# Editing an antibody Fv against a papain-family peptidase domain

The target is the peptidase C1A papain C-terminal domain-containing protein of Cuscuta epithymum.

Target sequence: MHDAGSCWAFSAVAAVETLLWLKINHRLVNLSEQVILNCGVAFSSSGCTGDQFSVAFDVVQQIGIPSDEFFPYLGGSKGSCDLKTIAAVGYKIGGYTEIQGSPRERAVLDVVRNQPVSVSINGGTHNFQHYKGDIFDDPSCSASPEDQNHGVTIVGFGTSNNGKKYWKVKNSWGKTWGEDGYMRIARDQGRCGIATEAYYPNGPI

Starting Fv (H: heavy, L: light, each numbered sequentially; target residues have no prefix): VH: EVQLLESGGDLIQPGGSLRLSCAASGVTIVRKDLSWVRQAPGKGLEWVSIIDYRGSTDYADSVKGRFTISRDNSKNTLYLQMHSLRAEDTAVYYCARIFASNKNHVWGKGTTVTVSS VL: DIVMTQSPSFLSASVGDRVTITCRASQGLDLKLAWYQQKPGKAPKLLIQAALFLASGVPSRFSGSGSGTEFTLTISSLQPEDFATYYCQQTGSYRATFGQGTKVEIK

The predicted pose of the binder on its target:
């Protein structure tokens, strides 16, 4: 259960965790979102609205990110950024890329074939927040750039039995939300403005 | 590679109007903080205007009411509309992402505005 | 607006010297300060972000220190290509403000 202000950190960490799993002997490592919250101030230029993906990936690239056991999540509260300790035990990435191109969802698909992608979305509507299952396709979910207020990770895609294309999205609101913490959302429809911003980590280390 | 390219600088008489453009490549400008910064000949850097990631704008007091910052997300282009130009507006005008970090921190090459009679 | 005061305005030093430039803010910034190098006819180039962190591709002879209201840029061993003007910028407010600049001449 995480507030909207930390969602960017969870999305970026999920992308890094998957990258490490893919590149390093398929070991599952739970990384610290709290370190991104604690250290993101070093890179945050905008200040008061949830951390941007580039800030999160800059923390991982420039400072490093340790396991969640070292620095557990504090429910949205910020702690101190202990550069010396984090550098000693943290994992790093080689960089990150903002996905370019038009239409954006097509450019995202090319990357998702090989690794997850951190994306912006409008997660602020009642129907999004109370999503229970099936392919989300609510036309009332604004796609406006100004309404992008949440970060999630695209981990896959598919087509349903009746031909409806979708993204598989990992959220950060726990397993009781959606389909065990995941969402299927209509693909190539611009639904909720998905992927208005899209980033992936370049790997590793 | 992120690049910003300014254009539209010119020689113009006082009281005139001019629109500067800043074309971005390698980055999408939607939901980004974008700034104009100027530098008069032989002088330091002076902030002019910002449009933030939500579209909110702010201006230096010296230009407020005369200059308007905007962006067109479909053209990936930032604009600075200048009216009632004065001699003290003579400068190189830079488009910049001065609140972005690391490789995303970028300045354009500048475009020169000269206001003289 | 946050006033940035930079010193010295001019600095003359030999190749190999250790050079320090200071920047003071009229209010606390935490770490929200950037350092730039600018050569004649060129746009500013980011050297240091968030007071402490070297920008990508910048030589390790450059370093930043400080927090709050007082910040220092250090060049540990001045090189001929370091002839330039250096600026600090506060990043704690969208109403950005810059120091007046420090021109470094190599002799």
């Amino acid at each position: 259960m995480h507030d909207a202000g930390s969602c960017w950190a969870f999305s970026a960490v999920a992308a890094v965790e998957t990258l490490l799993w893919l590149k390093i002997n398929h070991r599952l490592v739970n990384l610290s979102e709290q370190v991104i919250l604690n250290c993101g101030v070093a890179f945050s230029s905008s200040g008061c609205t949830g951390d941007q993906f580039s800030v999160a990936f800059d923390v991982v690239q420039q400072i490093g990110i340790p396991s969640d056991e070292f620095f557990p999540y504090l429910g949205g509260s910020k702690g101190s950024c202990d550069l010396k300790t984090i550098a000693a035990v943290g994992y790093k990435i080689g960089g990150y890329t903002e996905i370019q191109g038009s239409p954006r969802e097509r450019a995202v698909l090319d990357v998702v074939r090989n690794q997850p992608v951190s994306v912006s979305i409008n997660g602020g509507t009642h129907n999004f927040q109370h999503y229970k299952g099936d392919i989300f396709d609510d036309p009332s979910c604004s796609a406006s750039p100004e309404d992008q207020n949440h970060g999630v990770t695209i981990v896959g895609f598919g087509t349903s039995n009746n031909g409806k294309k979708y993204w598989k999205v990992k959220n950060s609101w726990g397993k009781t939300w959606g389909e065990d913490g995941y969402m299927r959302i209509a693909r190539d429809q611009g639904r909720c403005g998905i992927a208005t911003e899209a980033y992936y980590p370049n790997g590793p280390i | 590679e992120v690049q910003l390219l300014e254009s539209g600088g010119d020689l113009i008489q006082p009281g005139g109007s001019l629109r500067l453009s800043c074309a971005a490549s390698g980055v999408t400008i939607v939901r980004k903080d974008l700034s104009w910064v100027r530098q008069a000949p032989g002088k330091g850097l002076e902030w002019v205007s910002i449009i933030d990631y939500r579209g909110s704008t702010d201006y230096a007091d010296s230009v407020k009411g005369r200059f308007t910052i905007s962006r067109d997300n479909s053209k990936n282009t930032l604009y600075l509309q200048m009216h009632s130009l004065r001699a003290e507006d003579t400068a190189v005008y830079y488009c910049a992402r001065i609140f972005a970090s690391n490789k995303n921190h970028v300045w354009g090459k500048g475009t020169t505005v000269t206001v003289s009679s | 607006d946050i006033v940035m005061t930079q010193s010295p305005s001019f600095l003359s030093a030999s190749v190999g010297d250790r050079v320090t430039i200071t920047c003071r803010a009229s209010q606390g910034l935490d770490l929200k300060l950037a350092w730039y190098q600018q050569k004649p006819g060129k746009a500013p180039k980011l050297l240091i972000q968030a007071a402490l962190f070297l920008a990508s591709g910048v030589p390790s002879r450059f370093s930043g220190s400080g927090s709050g209201t007082e910040f220092t840029l250090t060049i540990s061993s001045l090189q001929p290509e370091d002839f330039a003007t250096y600026y600090c910028q506060q990043t704690g407010s969208y109403r950005a403000t810059f120091g007046q600049g420090t021109k470094v001449e190599i002799k």

All structures and binding effects here are computed predictions that experiments would need to confirm.

## Trial 1: H:T28S and L:Q49D

Problem: H:T28 in CDR-H1 hydrogen-bonds to E98, and framework residue L:Q49 rests against F43. How do serine and aspartate compare?

Solution: Predicted affinity is higher, and this becomes the current lead. H:S28 makes a backbone hydrogen bond to Q100, L:D49 only grazes F43, and L:K32 gains contact with S45. Neither edit can be credited alone.

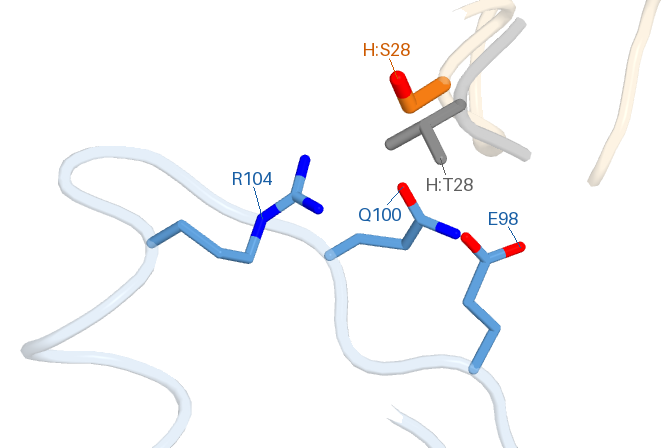
H:T28S near E98, Q100 and R104, with the old side chain gray, the new one orange and target residues blue. In every panel, a dashed line is a polar contact in that particular model; the text follows the consensus of the predictions, so the two can differ.

## Trial 2: H:R54Y and H:N104L

Problem: H:R54 in CDR-H2 brushes E146, while H:N104 in CDR-H3 hydrogen-bonds to Y96. What follows from tyrosine and leucine?

Solution: The pair scores far below the current lead, with no reliable binding pose. Leucine's side chain cannot hydrogen-bond to Y96, which may contribute.

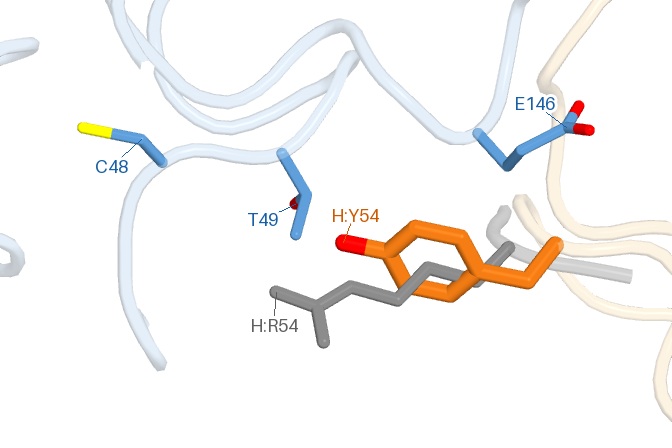
H:R54Y near C48, T49 and E146.

## Trial 3: H:R31G and L:L31Y

Problem: H:R31 in CDR-H1 forms a salt bridge with E197 and hydrogen-bonds to the P145 and Q148 backbones. L:L31 in CDR-L1 touches A42. What do these edits do?

Solution: Predicted affinity is much lower, and the pose is uncertain. Glycine removes the arginine's charge and reach, a plausible cause, though the tyrosine may also matter.

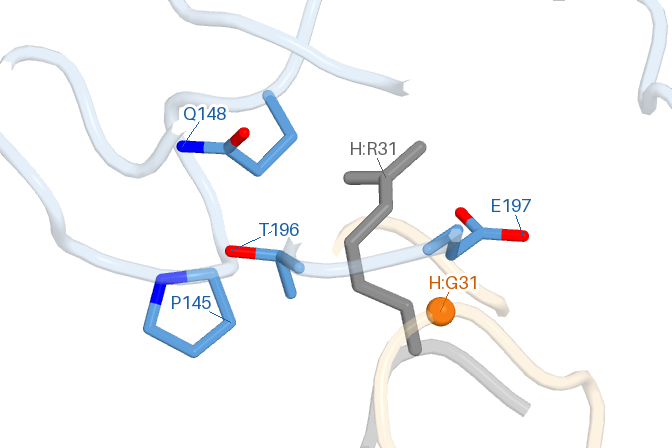
H:R31G near P145, Q148, T196 and E197.

## Trial 4: H:R54Y and L:A50Y

Problem: H:R54 skims E146, and L:A50 in CDR-L2 sits against helix residues A42 and F43. How do two tyrosines fare?

Solution: They are expected to reduce affinity sharply, and no dependable pose emerges. A ring replacing alanine could crowd the helix, but H:R54Y, shared with trial 2, is also suspect.

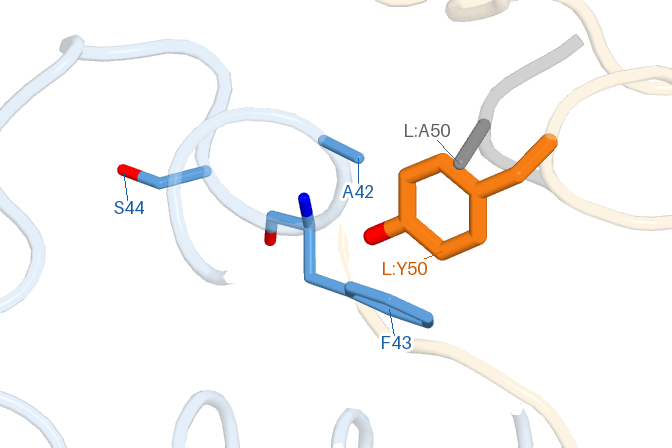
L:A50Y near A42, F43 and S44.

## Trial 5: H:V27L and H:R31H

Problem: H:V27 in CDR-H1 lies at the edge of E98 and Q100, while H:R31 engages P145, Q148 and E197. What changes with leucine and histidine?

Solution: This design scores far below the current lead. H:L27 remains peripheral. H:H31 hydrogen-bonds to E197 but loses the salt bridge and both backbone bonds, probably because histidine is shorter and mostly neutral.

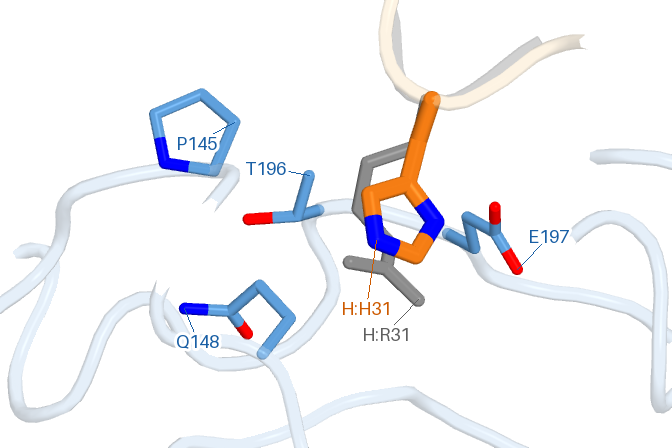
H:R31H near P145, Q148, T196 and E197.

## Trial 6: H:F99H and L:D49F

Problem: H:F99 in CDR-H3 lies against S45, and L:D49 hardly reaches F43. What happens with histidine and phenylalanine?

Solution: The pair is expected to enhance affinity, and both edits enter the current lead. H:H99 adds a hydrogen bond to S45, as does the L:T91 backbone, and L:F49 packs against F43 and Q62. A polar ring beside serine and a nonpolar ring beside phenylalanine plausibly outweigh a few contacts lost elsewhere.

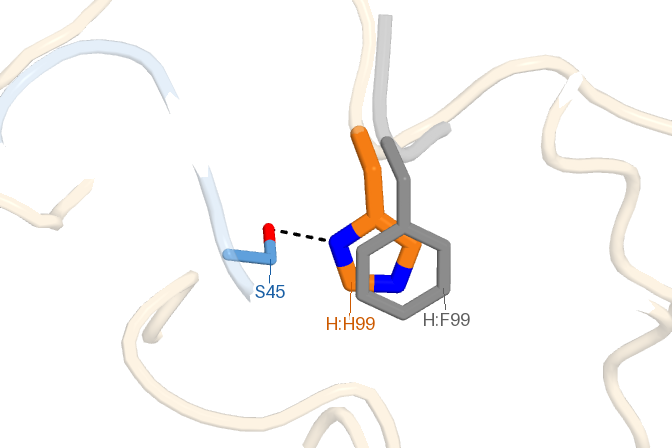
H:F99H beside S45.

## Trial 7: H:K32R

Problem: H:K32 in CDR-H1 forms a salt bridge with E98. Is arginine equivalent?

Solution: Predicted affinity is lower. The pose shifts: H:R32 pairs with D51 and E197 and bonds to the G50 backbone, while H:R31 leaves P145 and Q148. Arginine's broader head apparently favors other partners than E98, despite its matching charge.

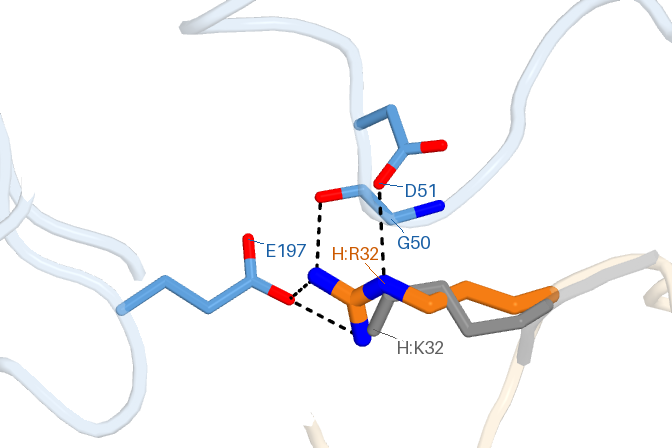
H:K32R near G50, D51 and E197, with the old binder laid onto the new pose.

## Trial 8: L:F53D and L:G92H

Problem: L:F53 in CDR-L2 covers F43, Q62 and I63, and L:G92 in CDR-L3 grazes S45. How do aspartate and histidine fare?

Solution: Predicted affinity is much lower. Neither new residue keeps a stable contact, and L:L31, L:F49 and L:A50 each lose one. Aspartate probably suits this largely hydrophobic patch poorly, though the edits are not separated.

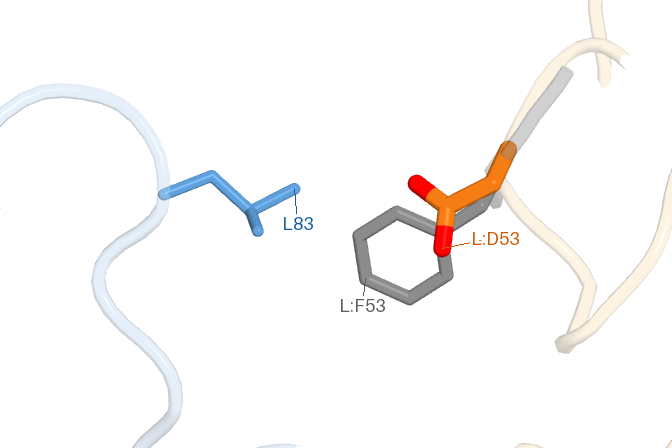
L:F53D with L83 shown and the old binder laid onto the new pose.

## Trial 9: H:S28R and H:S101N

Problem: H:S28 now only brushes Q100 and R104, and H:S101 in CDR-H3 hydrogen-bonds to D58. What do larger polar residues do?

Solution: They are expected to reduce affinity. H:R28 bonds to the T196 backbone but approaches the positive R104. H:N101 trades D58 for the A42 and F43 backbones, and H:H99 loses S45. Repulsion or the lost bonds could be responsible.

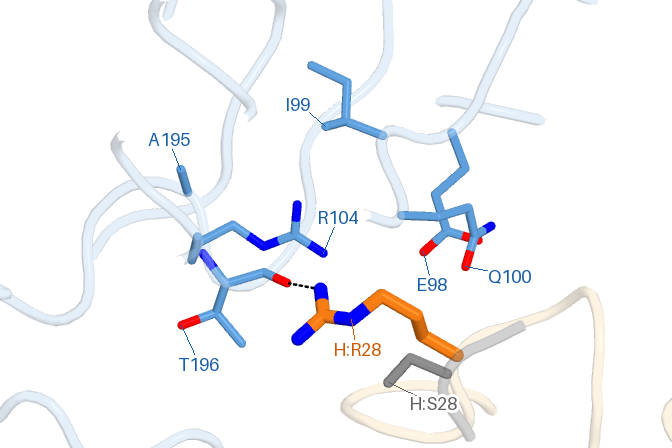
H:S28R near E98, Q100, R104 and T196.

## Trial 10: L:F49Y and L:L52V

Problem: L:F49 contacts F43 and Q62, while L:L52 in CDR-L2 skims L83. Do these conservative edits matter?

Solution: The design scores below the current lead. L:Y49 keeps F43 but loses Q62, and the shorter L:V52 has no lasting contact. Either loss might explain the result.

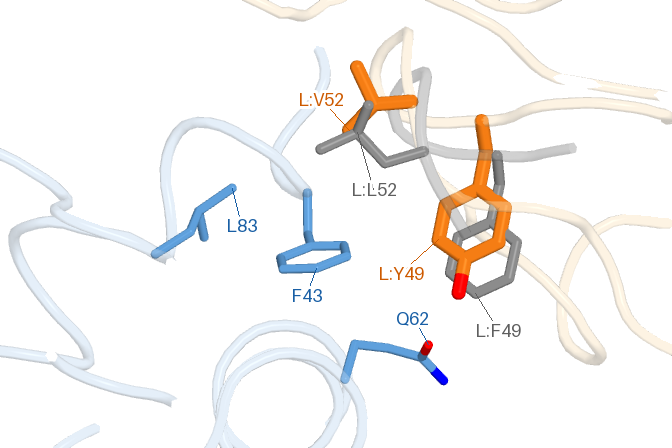
L:F49Y and L:L52V near F43, Q62 and L83.

## Trial 11: L:F49I

Problem: L:F49 spans F43 and Q62. How does isoleucine compare?

Solution: Predicted affinity is lower. L:I49 touches only F43, and H:N104 loses its bond to Y96, although H:D33 gains one to G50. Hydrophobicity alone seems insufficient; phenylalanine's shape probably matters.

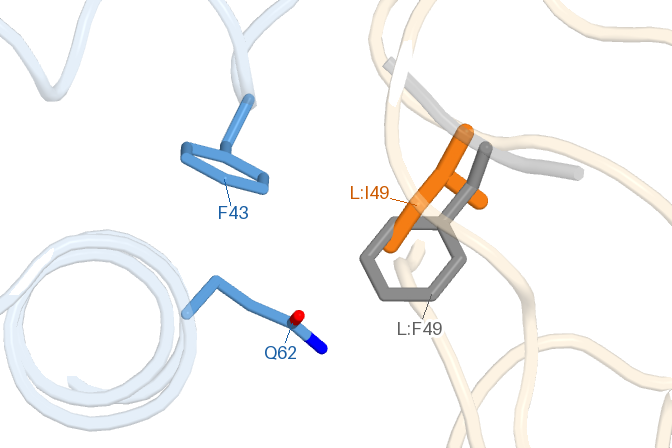
L:F49I near F43 and Q62.

## Trial 12: H:R31Y

Problem: H:R31 bridges E197 and the P145 and Q148 backbones. What does tyrosine do here?

Solution: This single edit is expected to reduce affinity greatly. H:Y31 lies against G50, Q148 and E197 and keeps the Q148 bond, but loses P145 and the salt bridge. Together with the glycine and histidine trials, this suggests a need for a long, positive side chain.

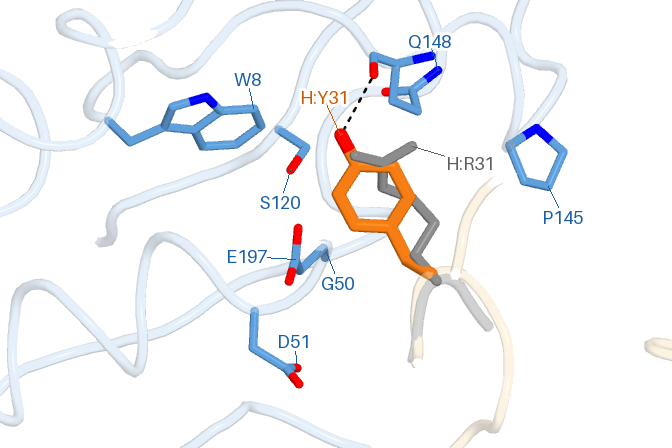
H:R31Y near G50, P145, Q148 and E197.

## Trial 13: L:L31F

Problem: L:L31 rests on A42. What is the effect of phenylalanine?

Solution: It scores below the current lead. L:F31 makes only marginal contact with A42. A rigid ring may fit less well than leucine, consistent with the tyrosine in trial 3.

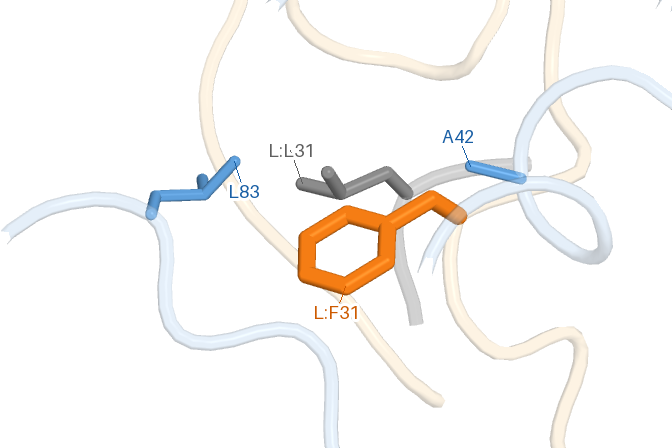
L:L31F near A42 and L83.

## Trial 14: L:S93P

Problem: L:S93 in CDR-L3 barely reaches S45. What does proline change?

Solution: Predicted affinity is higher, so L:P93 joins the current lead. It packs against S46 and may stiffen its loop in a useful shape. H:V30 also gains T196, while H:R31 exchanges P145 and Q148 for W8 and the D51 backbone, keeping E197.

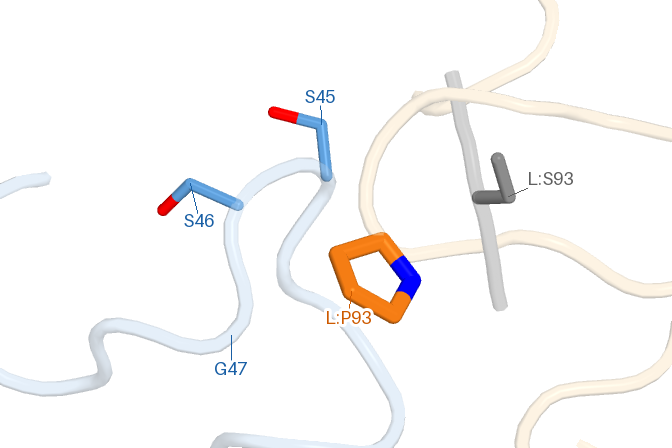
L:S93P near S45, S46 and G47.

## Trial 15: L:F49W and L:T91E

Problem: L:F49 touches F43 and Q62, and L:T91 in CDR-L3 grazes A42, S44 and S45. How do tryptophan and glutamate fare?

Solution: The pair is expected to reduce affinity. L:W49 keeps both contacts and adds D58, while L:E91 stays marginal. H:S101 replaces H:N104 in bonding to Y96. These contacts do not clearly explain the result.

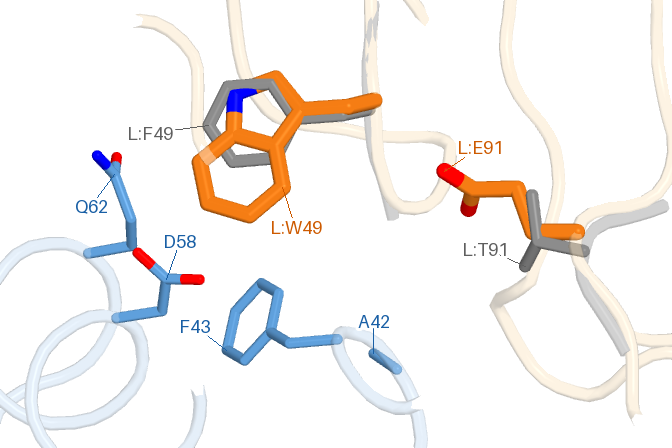
L:F49W and L:T91E near A42, F43, D58 and Q62.

## Trial 16: H:R54H and L:L52E

Problem: H:R54 now forms a salt bridge with D51, and L:L52 brushes L83. What follows from histidine and glutamate?

Solution: Predicted affinity is lower. H:H54 offers D51 only a hydrogen bond, and L:E52 remains at the fringe of L83. Losing the charge pair may hurt, as may placing an acid beside leucine.

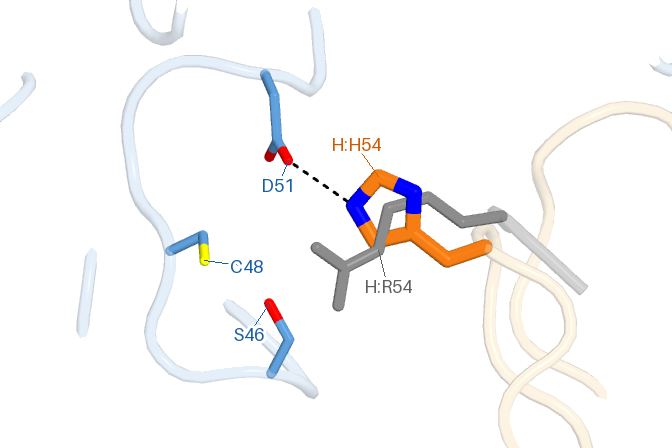
H:R54H near S46, C48 and D51.

## Trial 17: H:K32Y and L:F49R

Problem: H:K32 pairs with E98, and L:F49 lies against F43 and Q62. What happens when the charged and aromatic roles are swapped?

Solution: The design scores far below the current lead. H:Y32 hydrogen-bonds to E98 and Y199, L:R49 forms a salt bridge with D58, and H:Y53 loses S46. The new contacts apparently cannot replace the original charge pair and ring packing.

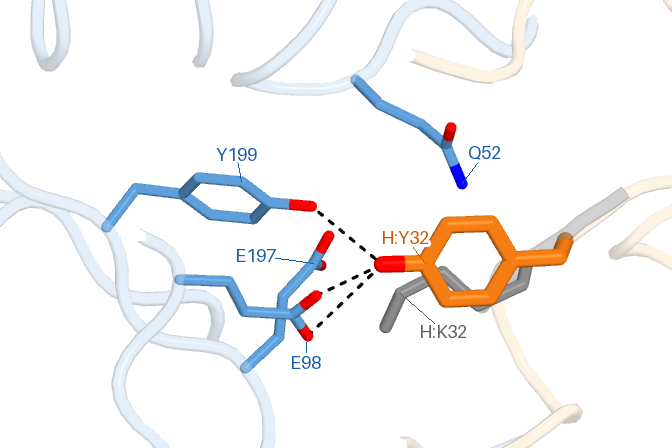
H:K32Y near Q52, E98, E197 and Y199.

## The final design

The best design comes from trial 14 and carries H:T28S, H:F99H, L:Q49F and L:S93P. Its predicted affinity is much higher than the starting Fv's, and its interface is modelled with confidence.

Final sequence: VH: EVQLLESGGDLIQPGGSLRLSCAASGVSIVRKDLSWVRQAPGKGLEWVSIIDYRGSTDYADSVKGRFTISRDNSKNTLYLQMHSLRAEDTAVYYCARIHASNKNHVWGKGTTVTVSS VL: DIVMTQSPSFLSASVGDRVTITCRASQGLDLKLAWYQQKPGKAPKLLIFAALFLASGVPSRFSGSGSGTEFTLTISSLQPEDFATYYCQQTGPYRATFGQGTKVEIK

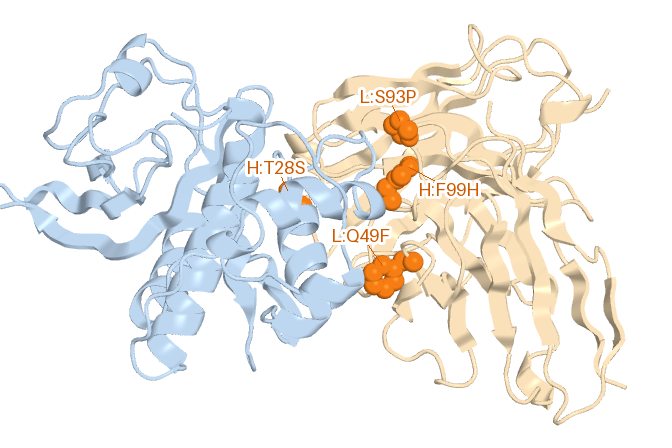
The final complex, with the target pale blue, the binder pale orange and side chains that differ from the start as orange spheres.

## What this target wants

The predictions favor positive side chains facing the target's acids: H:R31 at E197, H:K32 at E98 and, less certainly, H:R54 at D51. Small polar residues, H:S101 and H:N104, supply hydrogen bonds to D58 and Y96.

The helical patch of F43, Q62 and I63 favors phenylalanine at L:49 and probably L:53, with the small L:A50 alongside and leucine at L:31. The S45–S46 loop is met by H:D33, H:Y53, H:H99, L:P93 and L:Y94, combining polar groups with close ring packing.

The predictions argue against replacing H:R31 or H:K32, even with arginine at H:32, and against aromatic rings at L:31. Paired edits also caution against charges on the F43 patch, bulk at L:50 and a positive residue beside R104.